# Side-chain substitutions in a minibinder against PaaZ

The target was a sequence from the bifunctional protein PaaZ of Alphaproteobacteria, possibly a single domain of it. The binding site lay mainly along one β-strand, with neighboring strands and loops completing the surface. All structures and binding outcomes described here were computed predictions, and none was measured experimentally.

Target sequence: MGLYYEDFEPGARHATQRRTVIEADISQFAGLTGDFNPLHMDEIFAAESDFGGRITHGPMLVGMAFGLASGLLNGTVLGLLEITWKFVRPVRGGDTVSVVVRVLDKRMTKKADRGVVELELDITNQHGEQVQQGQAKLMVRTRASEA

Starting binder, 74 residues: QPDFDLTEEEAQEFIERAVEDALEEAENDDDPYMRIVINYLEDGTVIIAVIFVFKKGGEIFAFLFIFRFRFPRR

Computed backbone of the complex, before any changes:
Amino acid sequence: MGLYYEDFEPGARHATQRRTVIEADISQFAGLTGDFNPLHMDEIFAAESDFGGRITHGPMLVGMAFGLASGLLNGTVLGLLEITWKFVRPVRGGDTVSVVVRVLDKRMTKKADRGVVELELDITNQHGEQVQQGQAKLMVRTRASEA
Amino acid sequence: QPDFDLTEEEAQEFIERAVEDALEEAENDDDPYMRIVINYLEDGTVIIAVIFVFKKGGEIFAFLFIFRFRFPRR
């Protein structure tokens, strides 16, 4: 069970497990979305690009970051209000990523059974380099609202 | 259920502001940037606006995708 509104403490940091991005992830995301851009799918094309080789779809890592953070969120999040995301450094098959989730702020809504929690997600690779950075605003249950 | 009860006009304003903010961010940062705003309307409609911004050759390129999810009225 994820954290209730009351359990999120501004300033707190939560580290996730690591996940290695594999070629199958990239192929599955391309198949799901229809995005077969040669930057993701064609090593000959990508090697000649400014990236020097194939890169993942940026948005795939957004989903993976929330997946890695899901232990904090499952069962207590009522809805996503906003995300803001920067794609700082390319990610490739074989990279291992992890997330640090930092609680930025929280505020109660007009209803006493829920509040808004603001999180920062900092995604780093196996070299300690930031690859993506995001912020999310989530509607989260209070403990008293459990039903 | 989620309790945001936005009017259509409020949702449009939030989306417009989000686009303006994304363009301003692009003026100050070369990193590709994505913003997603999810608006829950009074009638249960959910509007998702996805804004993607990047620079190429010194020029800013911005894309806006809007998705609406509606439930049958009862």
């Amino acid at each position: 069970m994820g954290l209730y509104y009351e359990d999120f403490e501004p300033g707190a940091r939560h580290a996730t497990q690591r996940r290695t991005v594999i070629e199958a992830d990239i192929s599955q995301f391309a198949g799901l979305t229809g995005d077969f851009n040669p930057l993701h799918m064609d090593e000959i094309f990508a090697a000649e690009s400014d990236f020097g080789g194939r890169i993942t779809h940026g948005p795939m890592l957004v989903g993976m970051a929330f997946g890695l953070a899901s232990g904090l969120l499952n069962g207590t999040v009522l809805g996503l209000l906003e995300i803001t995301w920067k794609f700082v450094r390319p990610v490739r098959g074989g990279d291992t990523v992890s997330v640090v989730v930092r609680v930025l702020d929280k505020r109660m809504t007009k209803k006493a059974d829920r509040g808004v929690v603001e999180l920062e997600l900092d995604i780093t690779n196996q070299h300690g380099e930031q690859v993506q950075q995001g912020q999310a605003k989530l509607m989260v249950r209070t403990r008293a609202s459990e039903a | 259920q989620p309790d945001f009860d936005l009017t259509e006009e409020e949702a449009q304003e939030f989306i417009e502001r989000a686009v303006e903010d994304a363009l301003e961010e692009a003026e100050n940062d070369d990193d590709p940037y994505m913003r997603i705003v999810i608006n829950y309307l009074e009638d249960g409609t959910v509007i998702i606006a996805v804004i993607f911004v990047f620079k190429k050759g010194g020029e800013i390129f911005a894309f806006l995708f809007i998705f609406r999810f509606r439930f049958p009225r009862r």

In the starting model, the binder's first strand paired with the target's. Binder Pro32, Met34, Ile36 and Ile38 made backbone hydrogen bonds with target Phe87, Trp85, Ile83 and Leu81, respectively. The binder's N-terminal loop, its first helix and the loop after that helix supplied further contacts.

Each variant was made from, and compared with, the best design at that point, called the parent. Below, target residues are labeled as such, and all others belong to the binder.

## 1. Gln1Asp, Asp31His, Met34Leu, Ile38Pro

In the loops, Gln1 had no lasting contact and Asp31 rested against target Val88. In the strand, the side chains of Met34 and Ile38 lay against target Phe87 and Leu80, respectively. This set was predicted to underperform the parent by a wide margin.

The variant could not be placed reliably on the target. Proline lacks a backbone amide hydrogen, so Pro38 plausibly disrupted strand pairing, although its effect was not isolated.

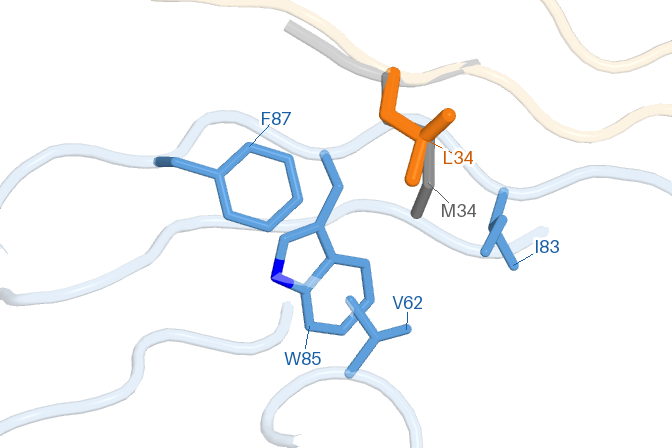
Met34Leu, with the old side chain in gray, the new one in orange, and target Val62, Ile83, Trp85 and Phe87 in blue. These views use one predicted model apiece and draw its polar contacts as dashes; the text follows the consensus of the predictions, so the two can differ.

## 2. Glu25Asp, Asp29Glu, Ile38Pro, Tyr40Met

Helix residue Glu25 and loop residue Asp29 formed salt bridges with target Lys86. Ile38 paired with target Leu81, while Tyr40 touched that residue and hydrogen-bonded to the backbone of target Leu80. For these substitutions, predicted binding was much lower.

No dependable binding mode emerged. Proline was again a suspect, but methionine also removed the tyrosine hydroxyl, and both acids changed in reach.

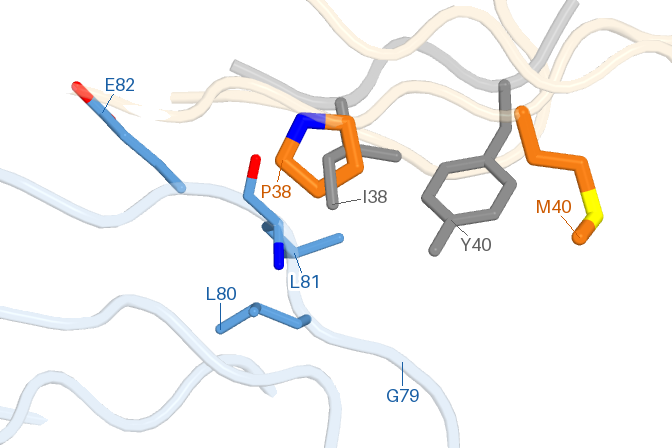
Ile38Pro and Tyr40Met beside target Gly79, Leu80, Leu81 and Glu82.

## 3. Phe4Tyr, Glu25Gln, Asp31Tyr, Tyr40Met

Phe4, in the N-terminal loop, sat against target Leu81 and Met139. Glu25, Asp31 and Tyr40 engaged target Lys86, Val88 and Leu80, respectively. This variant was expected to bind more weakly than the parent.

Its position on the target was uncertain. Adding a hydroxyl at a hydrophobic contact, neutralizing Glu25 or losing the Tyr40 hydrogen bond could each have contributed.

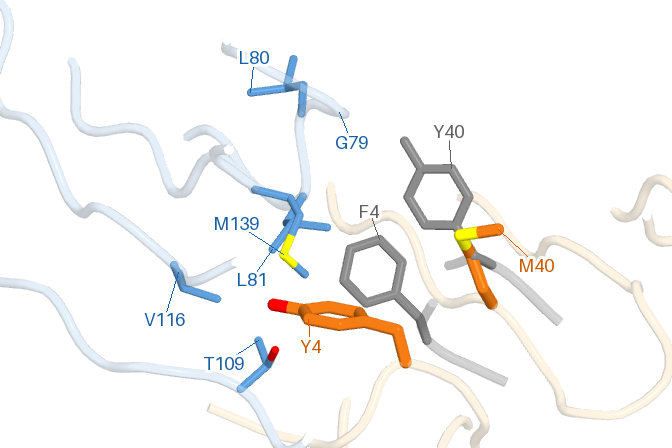
Phe4Tyr and Tyr40Met with target Leu80, Leu81, Thr109 and Met139.

## 4. Ile36Glu, Ile38Phe

Both isoleucines belonged to the paired strand, with Ile36 against target Ile83 and Ile38 against target Leu80. The pair of substitutions was predicted to underperform the parent.

The complex was not modeled with confidence. A carboxylate is costly to bury beside a hydrophobic residue, and phenylalanine may have been too bulky, but the two effects could not be separated.

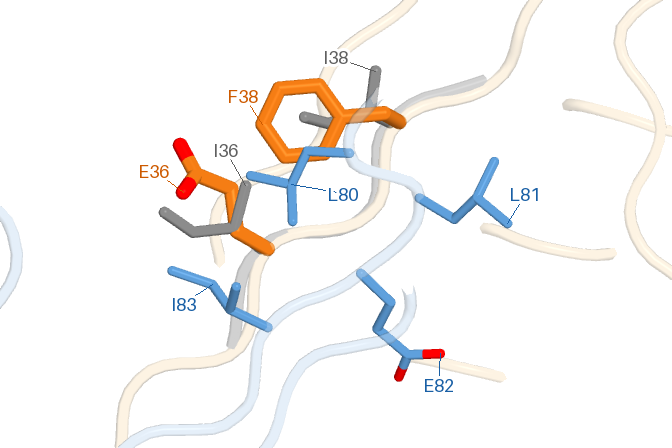
Ile36Glu and Ile38Phe opposite target Leu80, Leu81, Glu82 and Ile83.

## 5. Met34Trp

Met34 paired through its backbone with target Trp85, and its side chain met target Phe87. For Met34Trp, computed binding to the target was lower.

Trp34 kept both interactions and reached target Pro59, while Arg35 gained a hydrogen bond to target Thr84. These added contacts did not explain the decline. The rigid indole may have fitted less comfortably than flexible methionine.

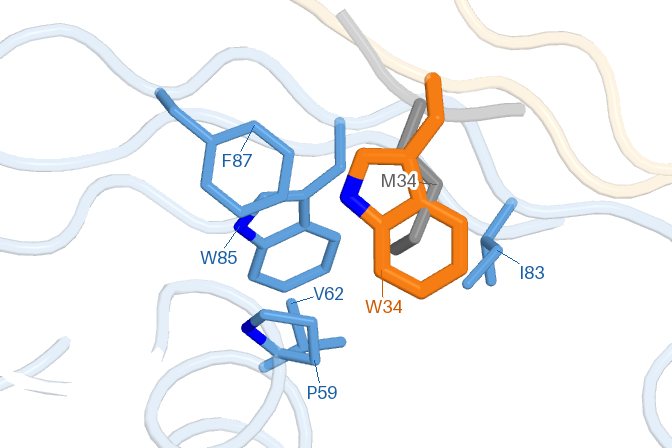
Met34Trp among target Pro59, Val62, Ile83, Trp85 and Phe87.

## 6. Pro2Asp, Asp21Glu, Asp31His, Arg35Met

Loop residue Pro2 and helix residue Asp21 had no persistent contacts. Asp31 touched target Val88, and strand residue Arg35 formed a salt bridge with target Glu82. This variant was expected to bind more strongly than the parent, and it became the new parent.

Asp2 lay against target Thr109 and Lys110, hydrogen-bonding to the latter's backbone, and Asp3 gained a salt bridge with target Arg107. His31 stayed on target Val88, while Met35 covered target Glu82 and Thr84. Better anchoring of the N-terminal loop may have outweighed both the lost Arg35 salt bridge and the approach of Glu21 to the like-charged target Glu82. No single substitution could be credited.

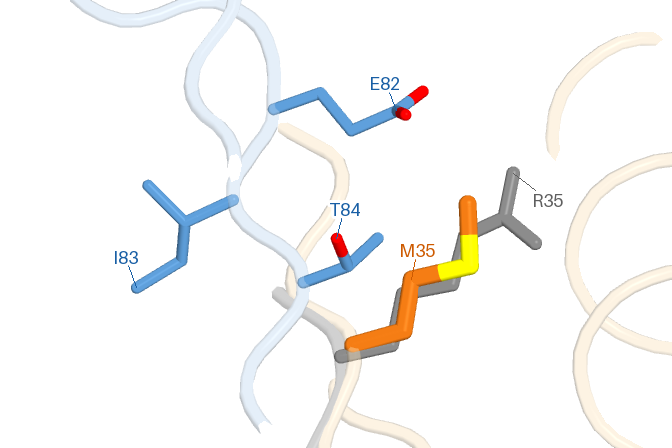
Arg35Met beside target Glu82, Ile83 and Thr84.

## 7. Asp29Trp, Ile36Val

Asp29 formed a salt bridge with target Lys86, and Ile36 met target Ile83 through both backbone and side chain. This set was predicted to fall short of the parent.

Trp29 rested on target Lys86 and Val88, Val36 preserved the isoleucine's contacts, and Met35 lost touch with target Thr84. Giving up a charge pair for a bulky aromatic group was a plausible cost.

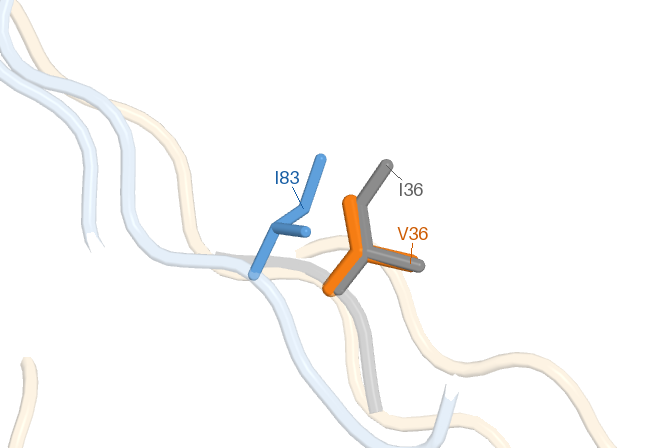
Ile36Val next to target Ile83.

## 8. Asp3Pro, Tyr33Val, Met34Trp, Ile38Gly

Asp3 touched target Leu81 and paired with target Arg107. Along the strand, Tyr33 covered target Thr84 and Lys86, Met34 met target Trp85 and Phe87, and Ile38 met target Leu80 and Leu81. For this combination, predicted binding was far lower.

No reliable placement was found. The set removed a salt bridge, shrank two packing side chains and included the already unfavorable Trp34. Glycine may also have loosened the strand.

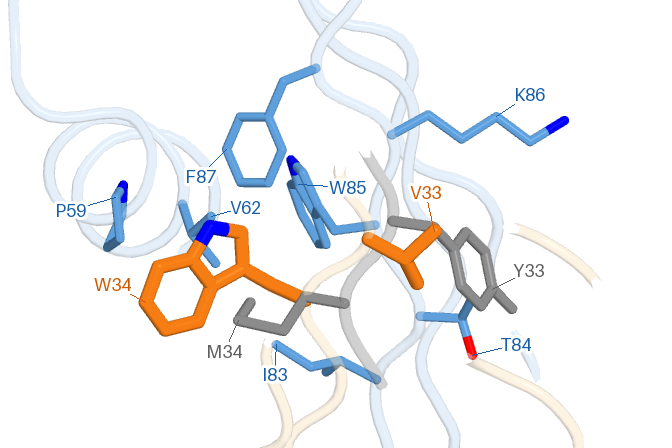
Tyr33Val and Met34Trp with target Pro59, Thr84, Trp85, Lys86 and Phe87.

## 9. Asp3His, Met34Tyr, Met35Asn, Tyr40Leu

Asp3 paired with target Arg107, the two methionines covered target Glu82, Thr84, Trp85 and Phe87, and Tyr40 hydrogen-bonded to target Leu80. Binding was expected to be much weaker than the parent's.

The modeled arrangement was too uncertain to assign contacts. Losing an acid, a hydroxyl and both methionines probably weakened several parts of the interface at once.

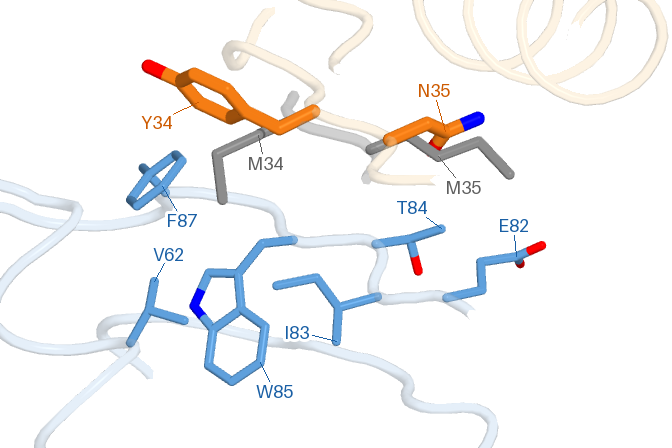
Met34Tyr and Met35Asn, laid onto the parent's pose, with target Glu82, Thr84, Trp85 and Phe87.

## 10. Asp3Glu, Asp29Ala, Tyr33Ser, Ile38Met

Asp3 and Asp29 formed salt bridges with target Arg107 and Lys86, respectively. Tyr33 lay across target Thr84 and Lys86, and Ile38 against target Leu80. The set was predicted to underperform the parent severely.

Glu3 kept its salt bridge and Met38 its backbone pairing. However, Ala29 made no lasting contact, Ser33 only grazed the target, and Asp2 let go of target Lys110. Stripping two partners from target Lys86 was a likely contributor.

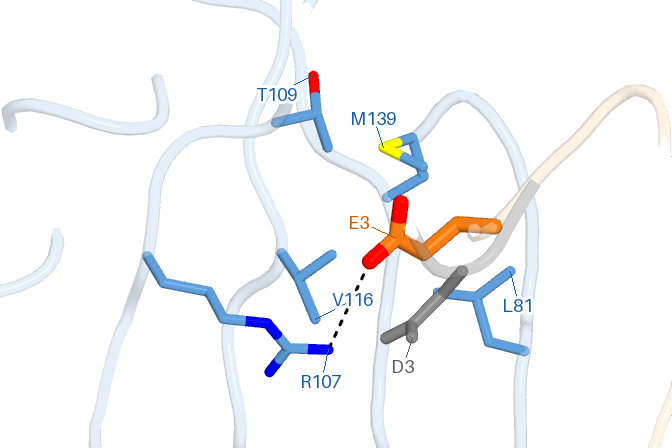
Asp3Glu near target Leu81, Arg107, Thr109, Val116 and Met139.

## 11. Phe14Arg

Phe14, in the first helix, had no consistent contact with the target. For Phe14Arg, predicted binding was higher, and the substitution was carried forward.

Arg14 only brushed target Leu81, while Asp2 lost its hydrogen bond to target Lys110 and Ile36 its packing against target Ile83. The contacts therefore did not account for the gain. A positive charge in the neighborhood of target Glu82 may have helped.

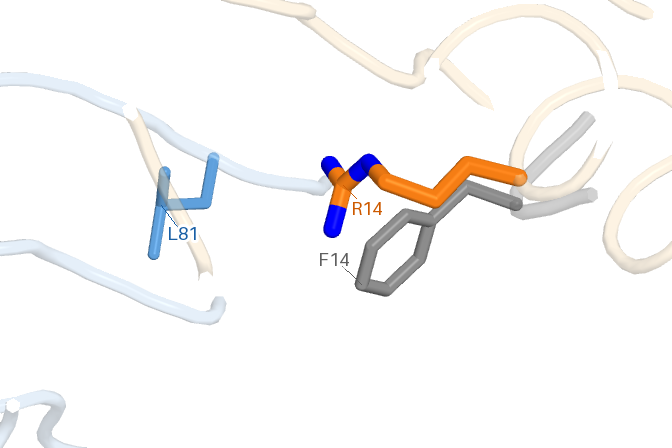
Phe14Arg with target Leu81.

## 12. Tyr40Asp

Tyr40 hydrogen-bonded to the backbone of target Leu80 and leaned on target Leu81. The Tyr40Asp variant was expected to bind more weakly than the parent.

Asp40 kept neither interaction. Aspartate was probably too short and polar to cover the leucine, and its carboxylate could not replace a hydroxyl as a hydrogen-bond donor.

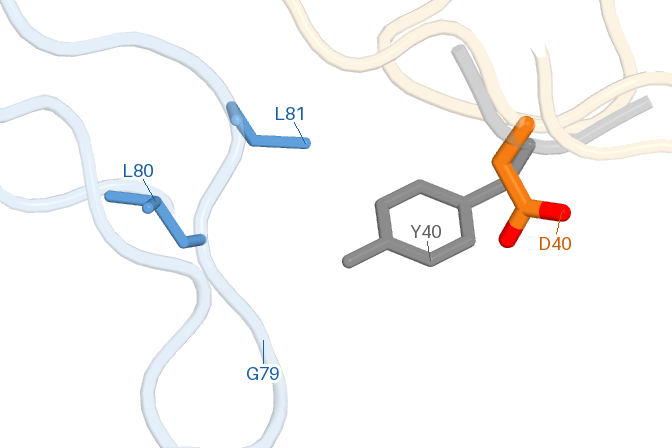
Tyr40Asp beside target Gly79, Leu80 and Leu81.

## 13. Glu25Ile, Ile36Val

Glu25 formed a salt bridge from the helix to target Lys86, and Ile36 held target Ile83 through backbone pairing alone. This set was predicted to outperform the parent, and both substitutions were kept.

Ile25 lightly touched target Thr84, and Val36 restored side-chain contact with target Ile83. Asp2 gained salt bridges with target Arg107 and Lys137, though it also approached target Glu82, and Asp3 lost its own salt bridge. The packing or the rearranged loop may have helped. Val36 had also appeared in the unfavorable variant 7, so its individual value remained unclear.

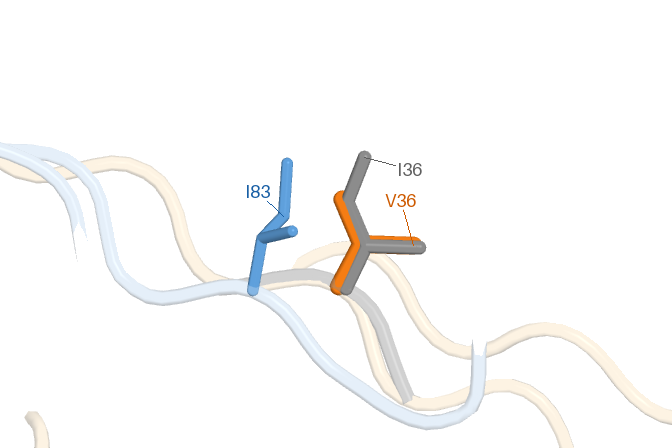
Ile36Val opposite target Ile83.

## 14. Ile25Val, Asp29Ala, His31Ile, Met34Ser

Ile25 and Asp29 made glancing contacts with target Thr84 and Lys86, respectively. His31 rested on target Lys86 and Val88, and Met34 on target Phe87. For these substitutions, computed binding was much lower.

The prediction gave no trustworthy complex. Small, polar serine probably could not replace methionine against the aromatic ring, although the other changes may have added to the loss.

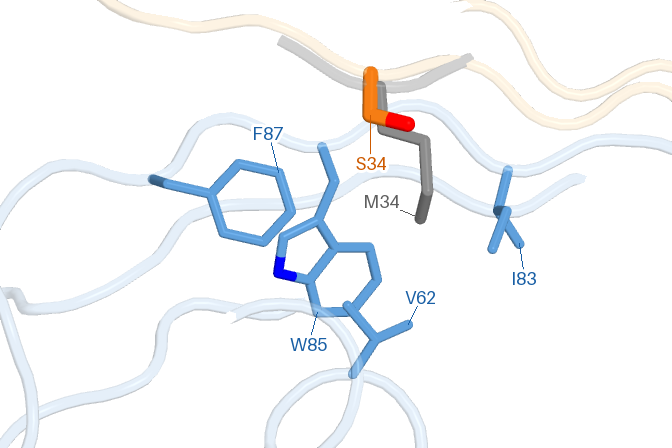
Met34Ser with target Val62, Ile83, Trp85 and Phe87.

## 15. Met34Leu, Ile38Thr

Met34 and Ile38 both took part in strand pairing, with their side chains on target Phe87 and Leu80, respectively. Binding was expected to be weaker than the parent's.

Leu34 retained the methionine's contacts. Thr38 stayed paired and touched target Leu81, but exchanged packing against target Leu80 for a hydrogen bond to its backbone. Asp2 lost its salt bridges as Asp3 regained target Arg107. Either branching at position 34 or polarity at position 38 could have been responsible.

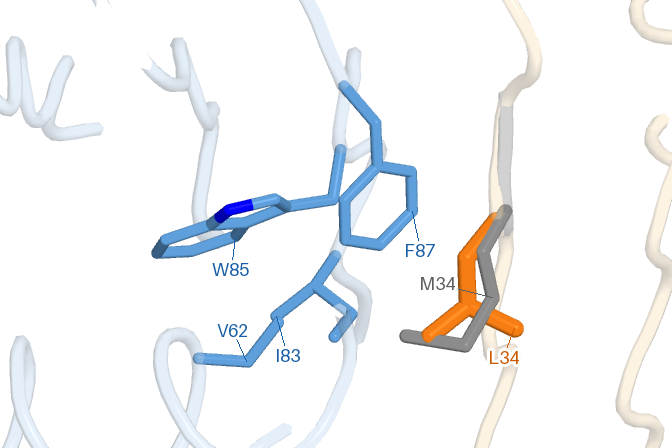
Met34Leu among target Val62, Ile83, Trp85 and Phe87.

## 16. Phe4Arg, Met34Phe

Phe4 occupied a hydrophobic patch formed by target Leu78, Leu81 and Met139, while Met34 met target Phe87. The pair was predicted to fall far below the parent.

No binding geometry could be assigned with confidence. Arginine probably suited the nonpolar patch poorly, and a rigid ring at position 34 may have compounded the problem.

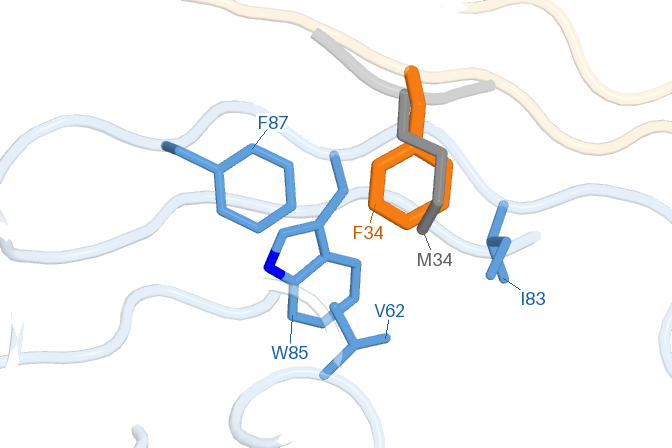
Met34Phe beside target Val62, Ile83, Trp85 and Phe87.

## 17. Met34Ile

Met34 hydrogen-bonded to the backbone of target Trp85 and lay against target Phe87. For Met34Ile, predicted binding was far lower.

Ile34 kept both interactions and added packing against target Trp85. Asp2 again lost its salt bridges while Asp3 regained one. The local contacts did not explain so large a drop, but a shorter, β-branched side chain may have fitted this surface poorly.

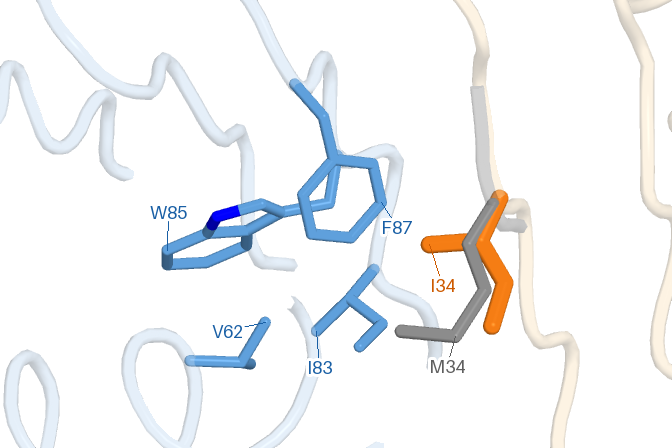
Met34Ile with target Val62, Ile83, Trp85 and Phe87.

## The best design

Variant 13 ranked highest overall, with a confidently modeled interface and much better predicted binding than the starting design. It carried Pro2Asp, Phe14Arg, Asp21Glu, Glu25Ile, Asp31His, Arg35Met and Ile36Val.

Final sequence: QDDFDLTEEEAQERIERAVEEALEIAENDDHPYMMVVINYLEDGTVIIAVIFVFKKGGEIFAFLFIFRFRFPRR

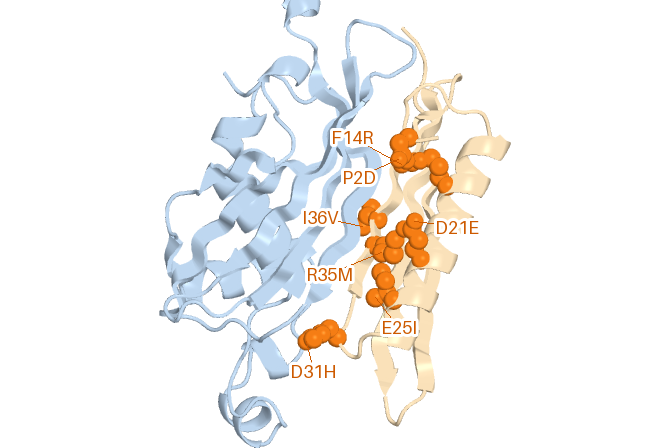
The whole final complex, with the target in pale blue, the binder in pale orange, and side chains that differ from the start as orange spheres.

## What the predictions favored

The predictions favored an unbroken binder strand paired with target Leu81 through Phe87. Position 34 showed the clearest preference, for long, flexible, unbranched methionine: tryptophan and isoleucine each lowered predicted binding on their own. Tyrosine at position 40 also outranked aspartate in a direct comparison, offering both a ring and a hydrogen-bond donor. Evidence from combined substitutions supported tyrosine at 33, methionine at 35, valine or isoleucine at 36, isoleucine at 38, and phenylalanine at 4 on the hydrophobic patch.

Around that core, the best model favored complementary charges. Asp2 paired with target Arg107 and Lys137, Asp5 with target Lys111, and Arg14 and Arg17 with target Glu82.

The predictions argued against replacing Met34 or Tyr40 and, less directly, against proline or glycine in the paired strand, charged residues at positions 4 and 36, and trimming positions 29 and 33 together. Extra contacts alone did not reliably signal stronger predicted binding.